Fitting a nanobody to a MoaD/ThiS family protein

The starting design was a nanobody that sat across the strands and neighbouring loops of a MoaD/ThiS family protein from a Saprospiraceae bacterium, using all three of its binding loops (the CDRs) and part of its framework. All structures and binding effects described here were predicted by a model, and none was measured in a laboratory.

Target sequence: MIIKCFGIAKDITESKDIVIKDQHPESVAELRSFLRDSYPSFNKIPEYMVAVNMEYAPDDQLISENDVIAIIPPVSGG

Starting nanobody: QVQLQESGGGLVQPGGSLRLSCAASGRGFRVLALSWFRQAPGKEREFVAVAFVDDDDTFYADSVQGRFTVSRDDAKNTVYLQMNSLKPEDTAVYYCAILDLSPFGAFYTYWGQGTQVTVSS

In silico complex, binder last:
């Protein structure tokens, strides 16, 4: 599973993407938990949006190993 | 506003090739990605391919990997989908989509009108 990072998400992860090879999150909600656990700074931007295959995804949406995931933080930092 | 115009669809035999184009018109948007989707009759719209703008990364659905190539021409605001080794299963309406970052902290997906691709003997 490849997770594409944009904006401040690239700064938090220090990479343009995150590669998960073995056990991947099975839903958007699990993905958000994975991000918080792996990169605590995501707790500072809880409003980031998740796109699955280029469309907005609600937290209960299931995700597959081959889906393209994007983490899109809000524009205004404040 | 942003408008998308697909072209290049048509009828082709199995094993043939087509090249789809999607031209974007409009101004004042920050495009993050340009992508292709398709929808066959009675099925949900499915992801086909995406090109990310800032690093030129591309990703493909498993069903088209190795047969389809997405590319773009930034000077023309155009994305292309080269489709080779076409199969009857590729028959669908193909939609171009643009992921645009809103100045208000959200993003929008803009969709084209679609172009019909039919792969049949």
């Amino acid at each position: 599973m490849i997770i594409k990072c944009f904006g401040i998400a690239k700064d938090i992860t220090e990479s343009k993407d995150i590669v998960i090879k073995d056990q991947h999150p099975e839903s958007v909600a699990e993905l958000r938990s994975f991000l918080r656990d792996s990169y605590p700074s995501f707790n500072k931007i809880p409003e980031y949006m998740v796109a699955v295959n280029m469309e907005y995804a609600p937290d209960d949406q299931l995700i597959s190993e081959n889906d393209v995931i994007a983490i899109i933080p809000p524009v205004s930092g404040g | 506003q942003v408008q998308l115009q697909e072209s290049g669809g048509g009828l082709v035999q199995p094993g043939g090739s087509l090249r789809l184009s999607c031209a974007a018109s409009g101004r004042g948007f920050r495009v993050l990605a340009l992508s292709w989707f398709r929808q066959a009759p009675g099925k949900e719209r499915e992801f086909v391919a995406v090109a990310f703008v800032d690093d030129d990364d591309t990703f493909y659905a498993d069903s088209v990997q190795g047969r389809f190539t997405v590319s773009r021409d930034d000077a023309k605001n155009t994305v292309y989908l080269q489709m080779n080794s076409l199969k009857p299963e590729d028959t669908a309406v193909y939609y171009c989509a643009i992921l645009d970052l809103s100045p208000f902290g959200a993003f929008y997906t803009y969709w084209g009108q679609g172009t019909q691709v039919t792969v049949s003997s």

Residues are numbered sequentially along each chain, without an antibody numbering scheme. The binder's Ala33, Phe37 and Leu99 gathered around target Met54, while its Leu32, Leu101 and Phe107 met target Ile72. In CDR2, Asp54, Asp55 and Asp57 faced a charged patch formed by the target's Lys4, Lys10, Lys16 and Asp17.

The first step put glutamate in place of Phe52 in CDR2, and the predicted effect was neutral. Glutamate kept the ring's contacts with target Lys4 and Phe6 and formed salt bridges to Lys4 and Lys10, but it also approached the target's negatively charged Asp17. Attraction and repulsion may have cancelled out. The starting design remained the running best.

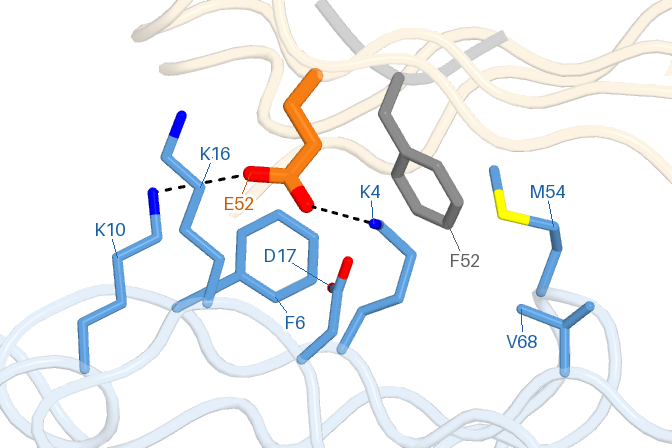
Glutamate (orange) in place of Phe52 (gray), with target residues in blue, including Lys4, Phe6, Lys10 and Asp17. The close-ups each come from a single predicted structure, whose polar contacts are dashed; the discussion ignores those that don't recur across predictions.

Tyrosine in place of Ser35 in CDR1 had a strongly negative predicted effect. Serine had only grazed target Met54, and with tyrosine the binder could not be placed reliably. The ring may have been too bulky, though there were no dependable contacts to confirm this. Serine stayed.

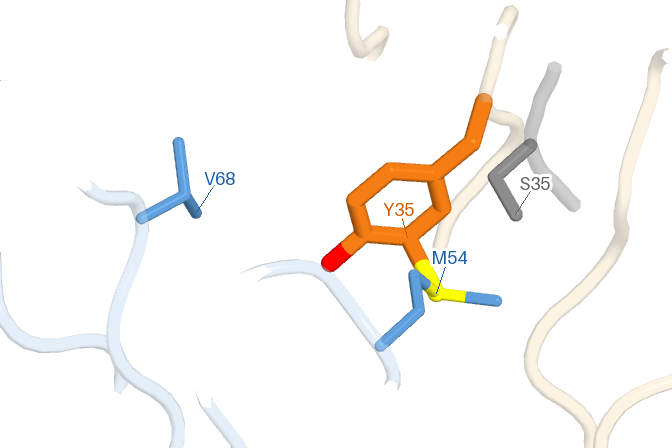
Tyrosine in place of Ser35, with target Met54 and Val68.

With arginine in place of Leu101 in CDR3, the prediction was essentially unchanged. Leucine had rested against target Ile72 and Val75. Arginine kept Val75 and exchanged Ile72 for a hydrogen bond to the backbone of target Pro73, apparently an even trade, and it was not adopted.

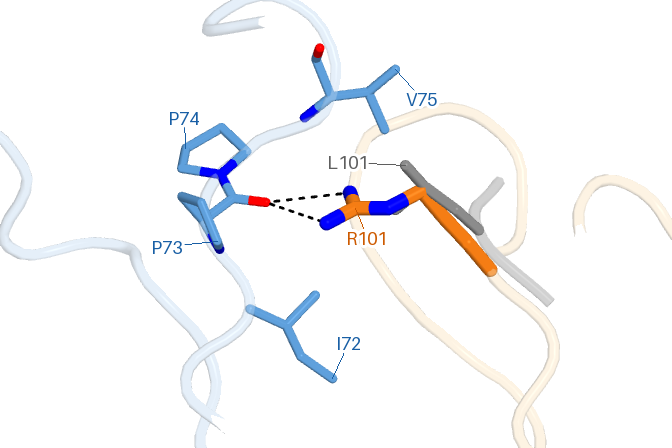
Arginine in place of Leu101, with target Ile72, Pro73 and Val75.

Next came arginine in place of Asp57 in CDR2, and the predicted effect was positive. Aspartate had formed salt bridges with target Lys4 and Lys16, but lay close to the like charge of Asp17. Arginine lay against that same Asp17 and formed a salt bridge with it. Meanwhile, binder Asp54 gained a bridge to target Lys4, and binder Asp55 to target Lys10. Turning a repulsion into an attraction, while neighbours still served those lysines, probably explained the gain. This became the running best.

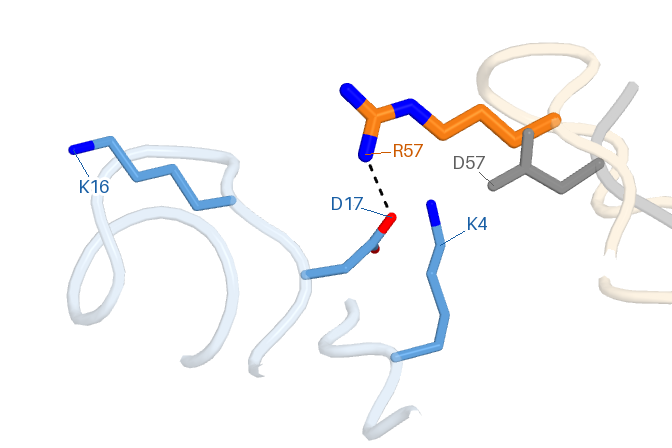
Arginine in place of Asp57, with target Lys4, Lys16 and Asp17.

Methionine in place of Phe107 in CDR3 had a positive predicted effect and was carried forward. The ring had touched target Met49, Ala51, Glu55, Tyr56 and Ile72. Methionine kept all but Glu55, and binder Leu101 picked up contact with target Ile72. A flexible side chain may have fitted this largely nonpolar patch more easily than a rigid ring.

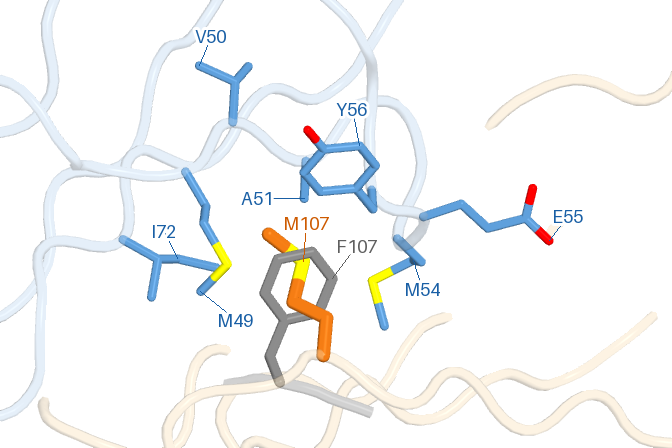
Methionine in place of Phe107, with target Met49, Ala51, Glu55, Tyr56 and Ile72.

For methionine in place of Ala33 in CDR1, the predicted effect was positive. Alanine had reached only Met54 on the target, whereas methionine also reached Phe6 and Ala70, plausibly filling a hydrophobic gap. Nearby, binder Phe52 shifted from target Phe6 to Ile2, and binder Phe59 left target Asp17. The change joined Arg57 and Met107 in the running best.

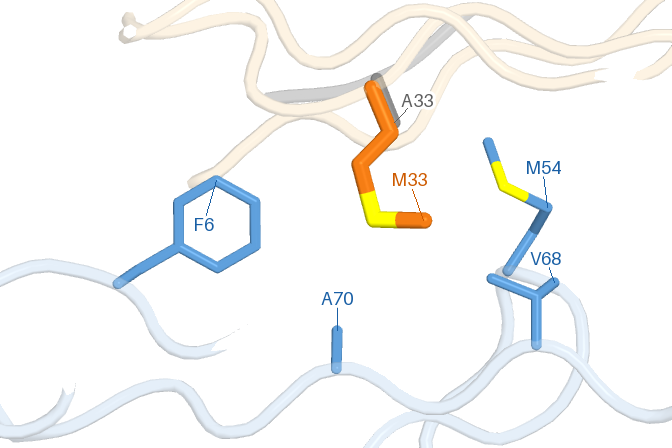
Methionine in place of Ala33, with target Phe6, Met54 and Ala70.

Arginine in place of Leu32, next door in CDR1, gave a negative predicted effect. Leucine had spanned target Phe6 and Ile72, but arginine held only Phe6. Binder Met33 also lost target Ala70, and binder Leu101 lost target Val75. New contacts from the binder's Phe52 and Phe59 apparently could not compensate. A charge probably suited this nonpolar surface poorly, and leucine was retained.

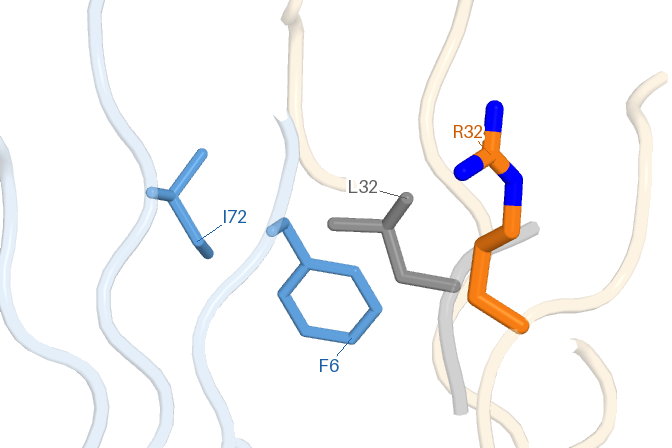
Arginine in place of Leu32, with target Phe6 and Ile72.

Isoleucine in place of Leu101 was predicted to be neutral. It kept leucine's contact with target Ile72 and gave up Val75. Since arginine had earlier done the reverse, neither contact seemed essential alone. The running best did not change.

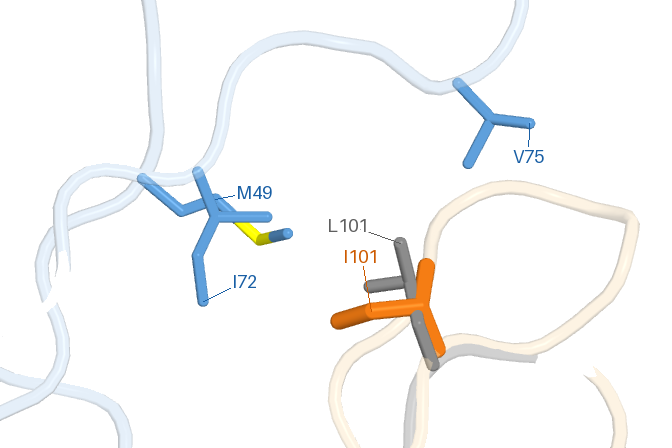
Isoleucine in place of Leu101, with target Met49, Ile72 and Val75.

The next step, methionine in place of Leu34 in CDR1, made no appreciable predicted difference and was set aside. Both residues only brushed target Met54, so the position probably had little influence on the interface.

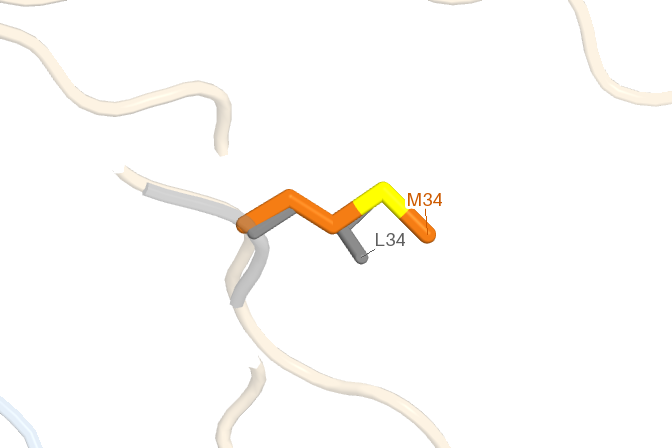
Methionine in place of Leu34, with no target residue near enough to show.

When tyrosine went in place of Asp55 in CDR2, the predicted effect was strongly negative. Aspartate had formed salt bridges with target Lys4 and Lys10. Tyrosine leaned on Lys10 and hydrogen-bonded to it, but offered no charge. Binder Asp54 lost target Phe6, binder Arg57 lost its hydrogen bond to the backbone of target Ser15, and binder Leu101 lost target Val75, although binder Trp111 gained contact with target Glu55. Lost charge and added bulk may both have unsettled the loop. Aspartate stayed.

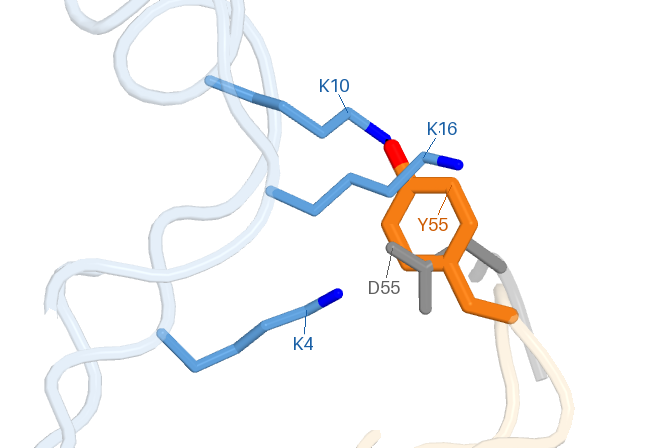
Tyrosine in place of Asp55, with target Lys4, Lys10 and Lys16.

Asparagine in place of Ser102 in CDR3 had a neutral predicted effect and was not kept. Serine had just skimmed target Val75, and asparagine found no consistent partner. Binder Leu101 slipped away from Val75 at no evident cost.

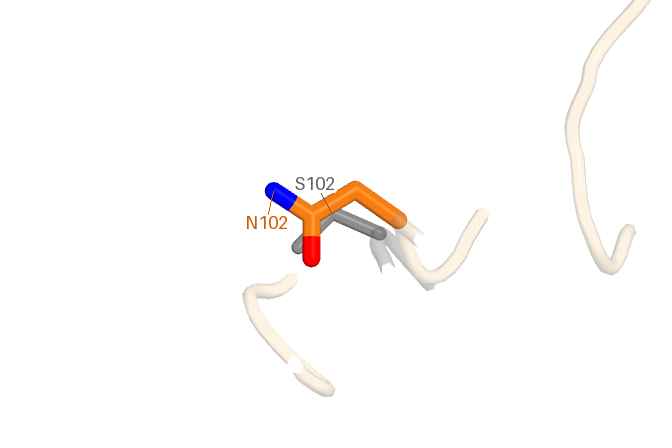
Asparagine in place of Ser102, with no target residue near enough to show.

The predicted effect of asparagine in place of Asp55 was negative. The salt bridges to target Lys4 and Lys10 gave way to a faint contact with Lys4. The binder's Met33, Asp54 and Arg57 also lost their respective links to target Ala70, Phe6 and Ser15. Asparagine is about the size of aspartate but uncharged, so this result, together with tyrosine's, suggested that the charge itself mattered. The change was dropped.

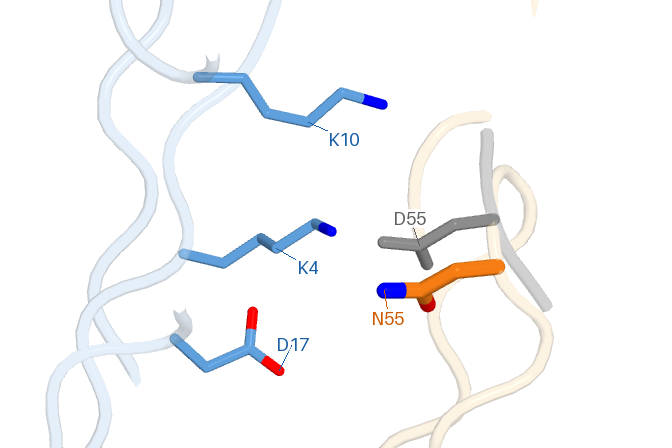
Asparagine in place of Asp55, with target Lys4, Lys10 and Asp17.

Proline in place of Ala97, at the base of CDR3, came out negative in the prediction. Alanine had sat against target Met54, which proline scarcely reached. Proline also restricts the backbone and lacks an amide hydrogen, so it may have distorted the local structure. Alanine remained.

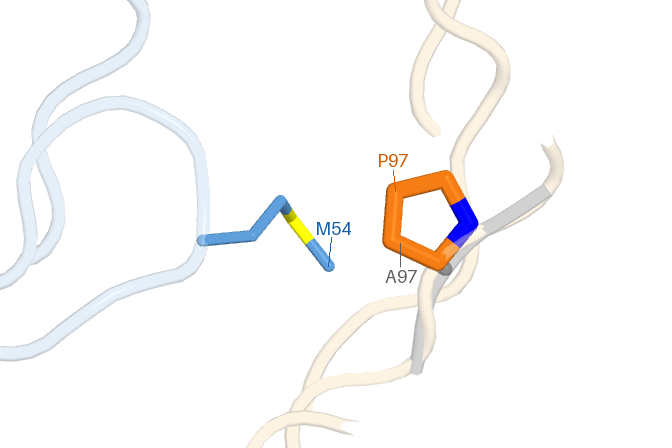
Proline in place of Ala97, with target Met54.

With glycine in place of Ser102, the predicted effect was neutral, and the running best stood. Serine's marginal contact with target Val75 disappeared with nothing to replace it. As with asparagine, this suggested that the serine side chain contributed little.

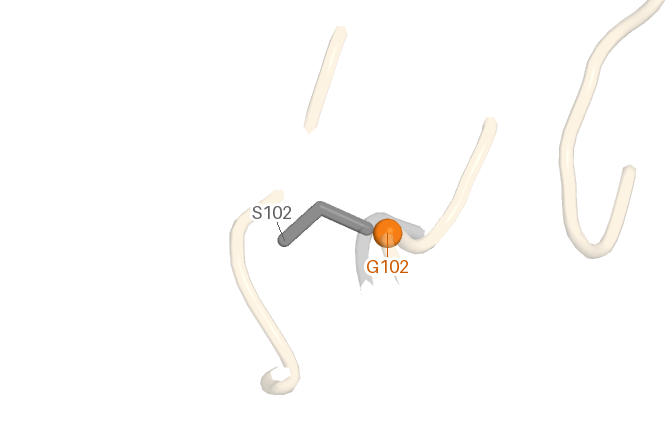
Glycine in place of Ser102, with no target residue near enough to show.

Tyrosine in place of Val50 in CDR2 produced a large negative predicted effect and was discarded. Valine had hardly reached target Val68, while tyrosine pressed against both Val68 and Met54. However, binder Met33 lost target Ala70, binder Phe52 lost target Ile2, and binder Arg57 lost its hydrogen bond to target Ser15. The ring may have acted as a wedge, gaining local contact while displacing its neighbours.

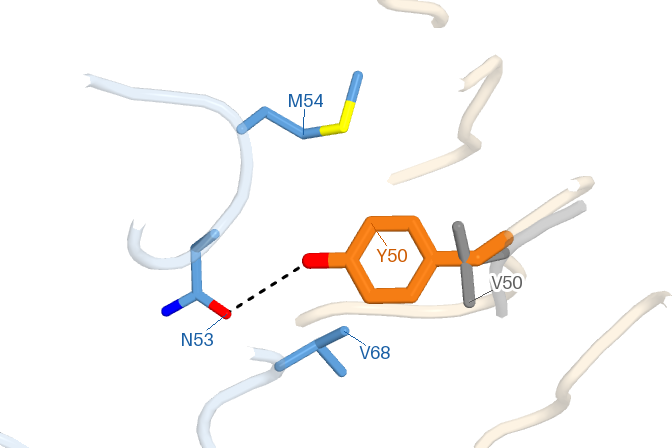
Tyrosine in place of Val50, with target Asn53, Met54 and Val68.

Glutamine in place of Gly105 in CDR3 left the prediction about level and was not adopted. Glycine had lain at the fringe of target Met49 and Val75. Glutamine contacted target Pro74 and Val75 and hydrogen-bonded to the Val75 backbone, while binder Leu101 lost Val75. Extra contact at this edge seemed to be worth little.

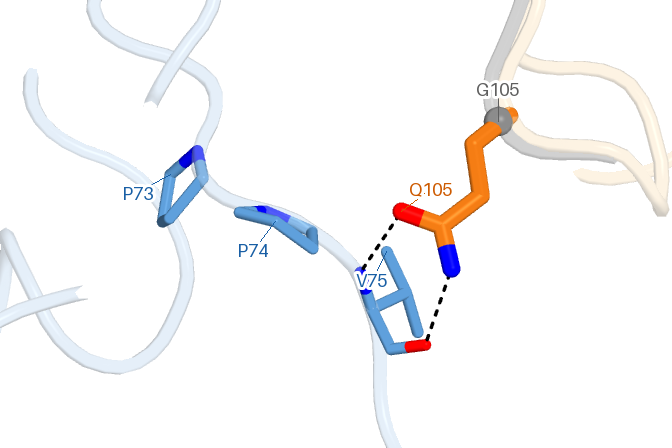
Glutamine in place of Gly105, with target Pro73, Pro74 and Val75.

The best design overall carried methionine in place of Ala33, arginine in place of Asp57 and methionine in place of Phe107. Their combined predicted effect relative to the start was strongly positive, and the interface was modelled with confidence.

Final nanobody: QVQLQESGGGLVQPGGSLRLSCAASGRGFRVLMLSWFRQAPGKEREFVAVAFVDDDRTFYADSVQGRFTVSRDDAKNTVYLQMNSLKPEDTAVYYCAILDLSPFGAMYTYWGQGTQVTVSS

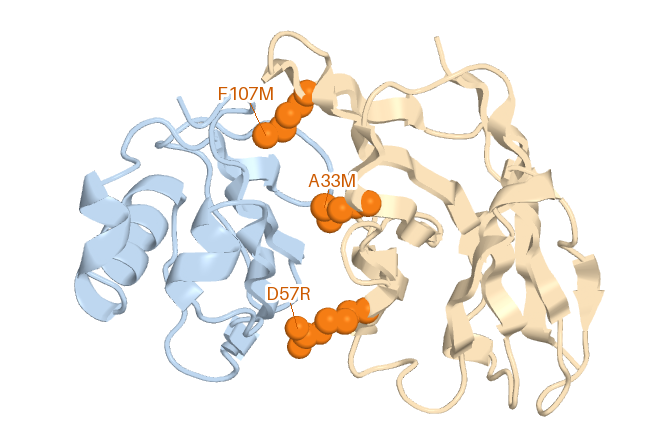
The final complex, with the target pale blue, the binder pale orange, and the changed side chains Met33, Arg57 and Met107 as orange spheres.

Against this target, the predictions favored a closely fitted hydrophobic centre. Target Met54 was surrounded by the binder's Met33, Ser35, Phe37, Ala97, Leu99 and Thr109. Long, flexible, nonpolar methionine suited binder position 33, where it reached target Phe6 and Ala70, and position 107, where it met target Met49, Ala51 and Tyr56. Leucine at binder position 32 covered target Phe6 and Ile72. Beside this centre, the predictions favored matched charges: an acid at binder position 55 for target Lys4 and Lys10, accompanied by the unvaried binder Asp54, and arginine at 57 for target Asp17.

The changes to avoid, according to the predictions, were bulky rings at binder positions 35 and 50, a positive charge at 32, proline at 97 and loss of the negative charge at 55. Positions 34, 101, 102 and 105 tolerated the changes tried, as did 52, but offered no predicted gain.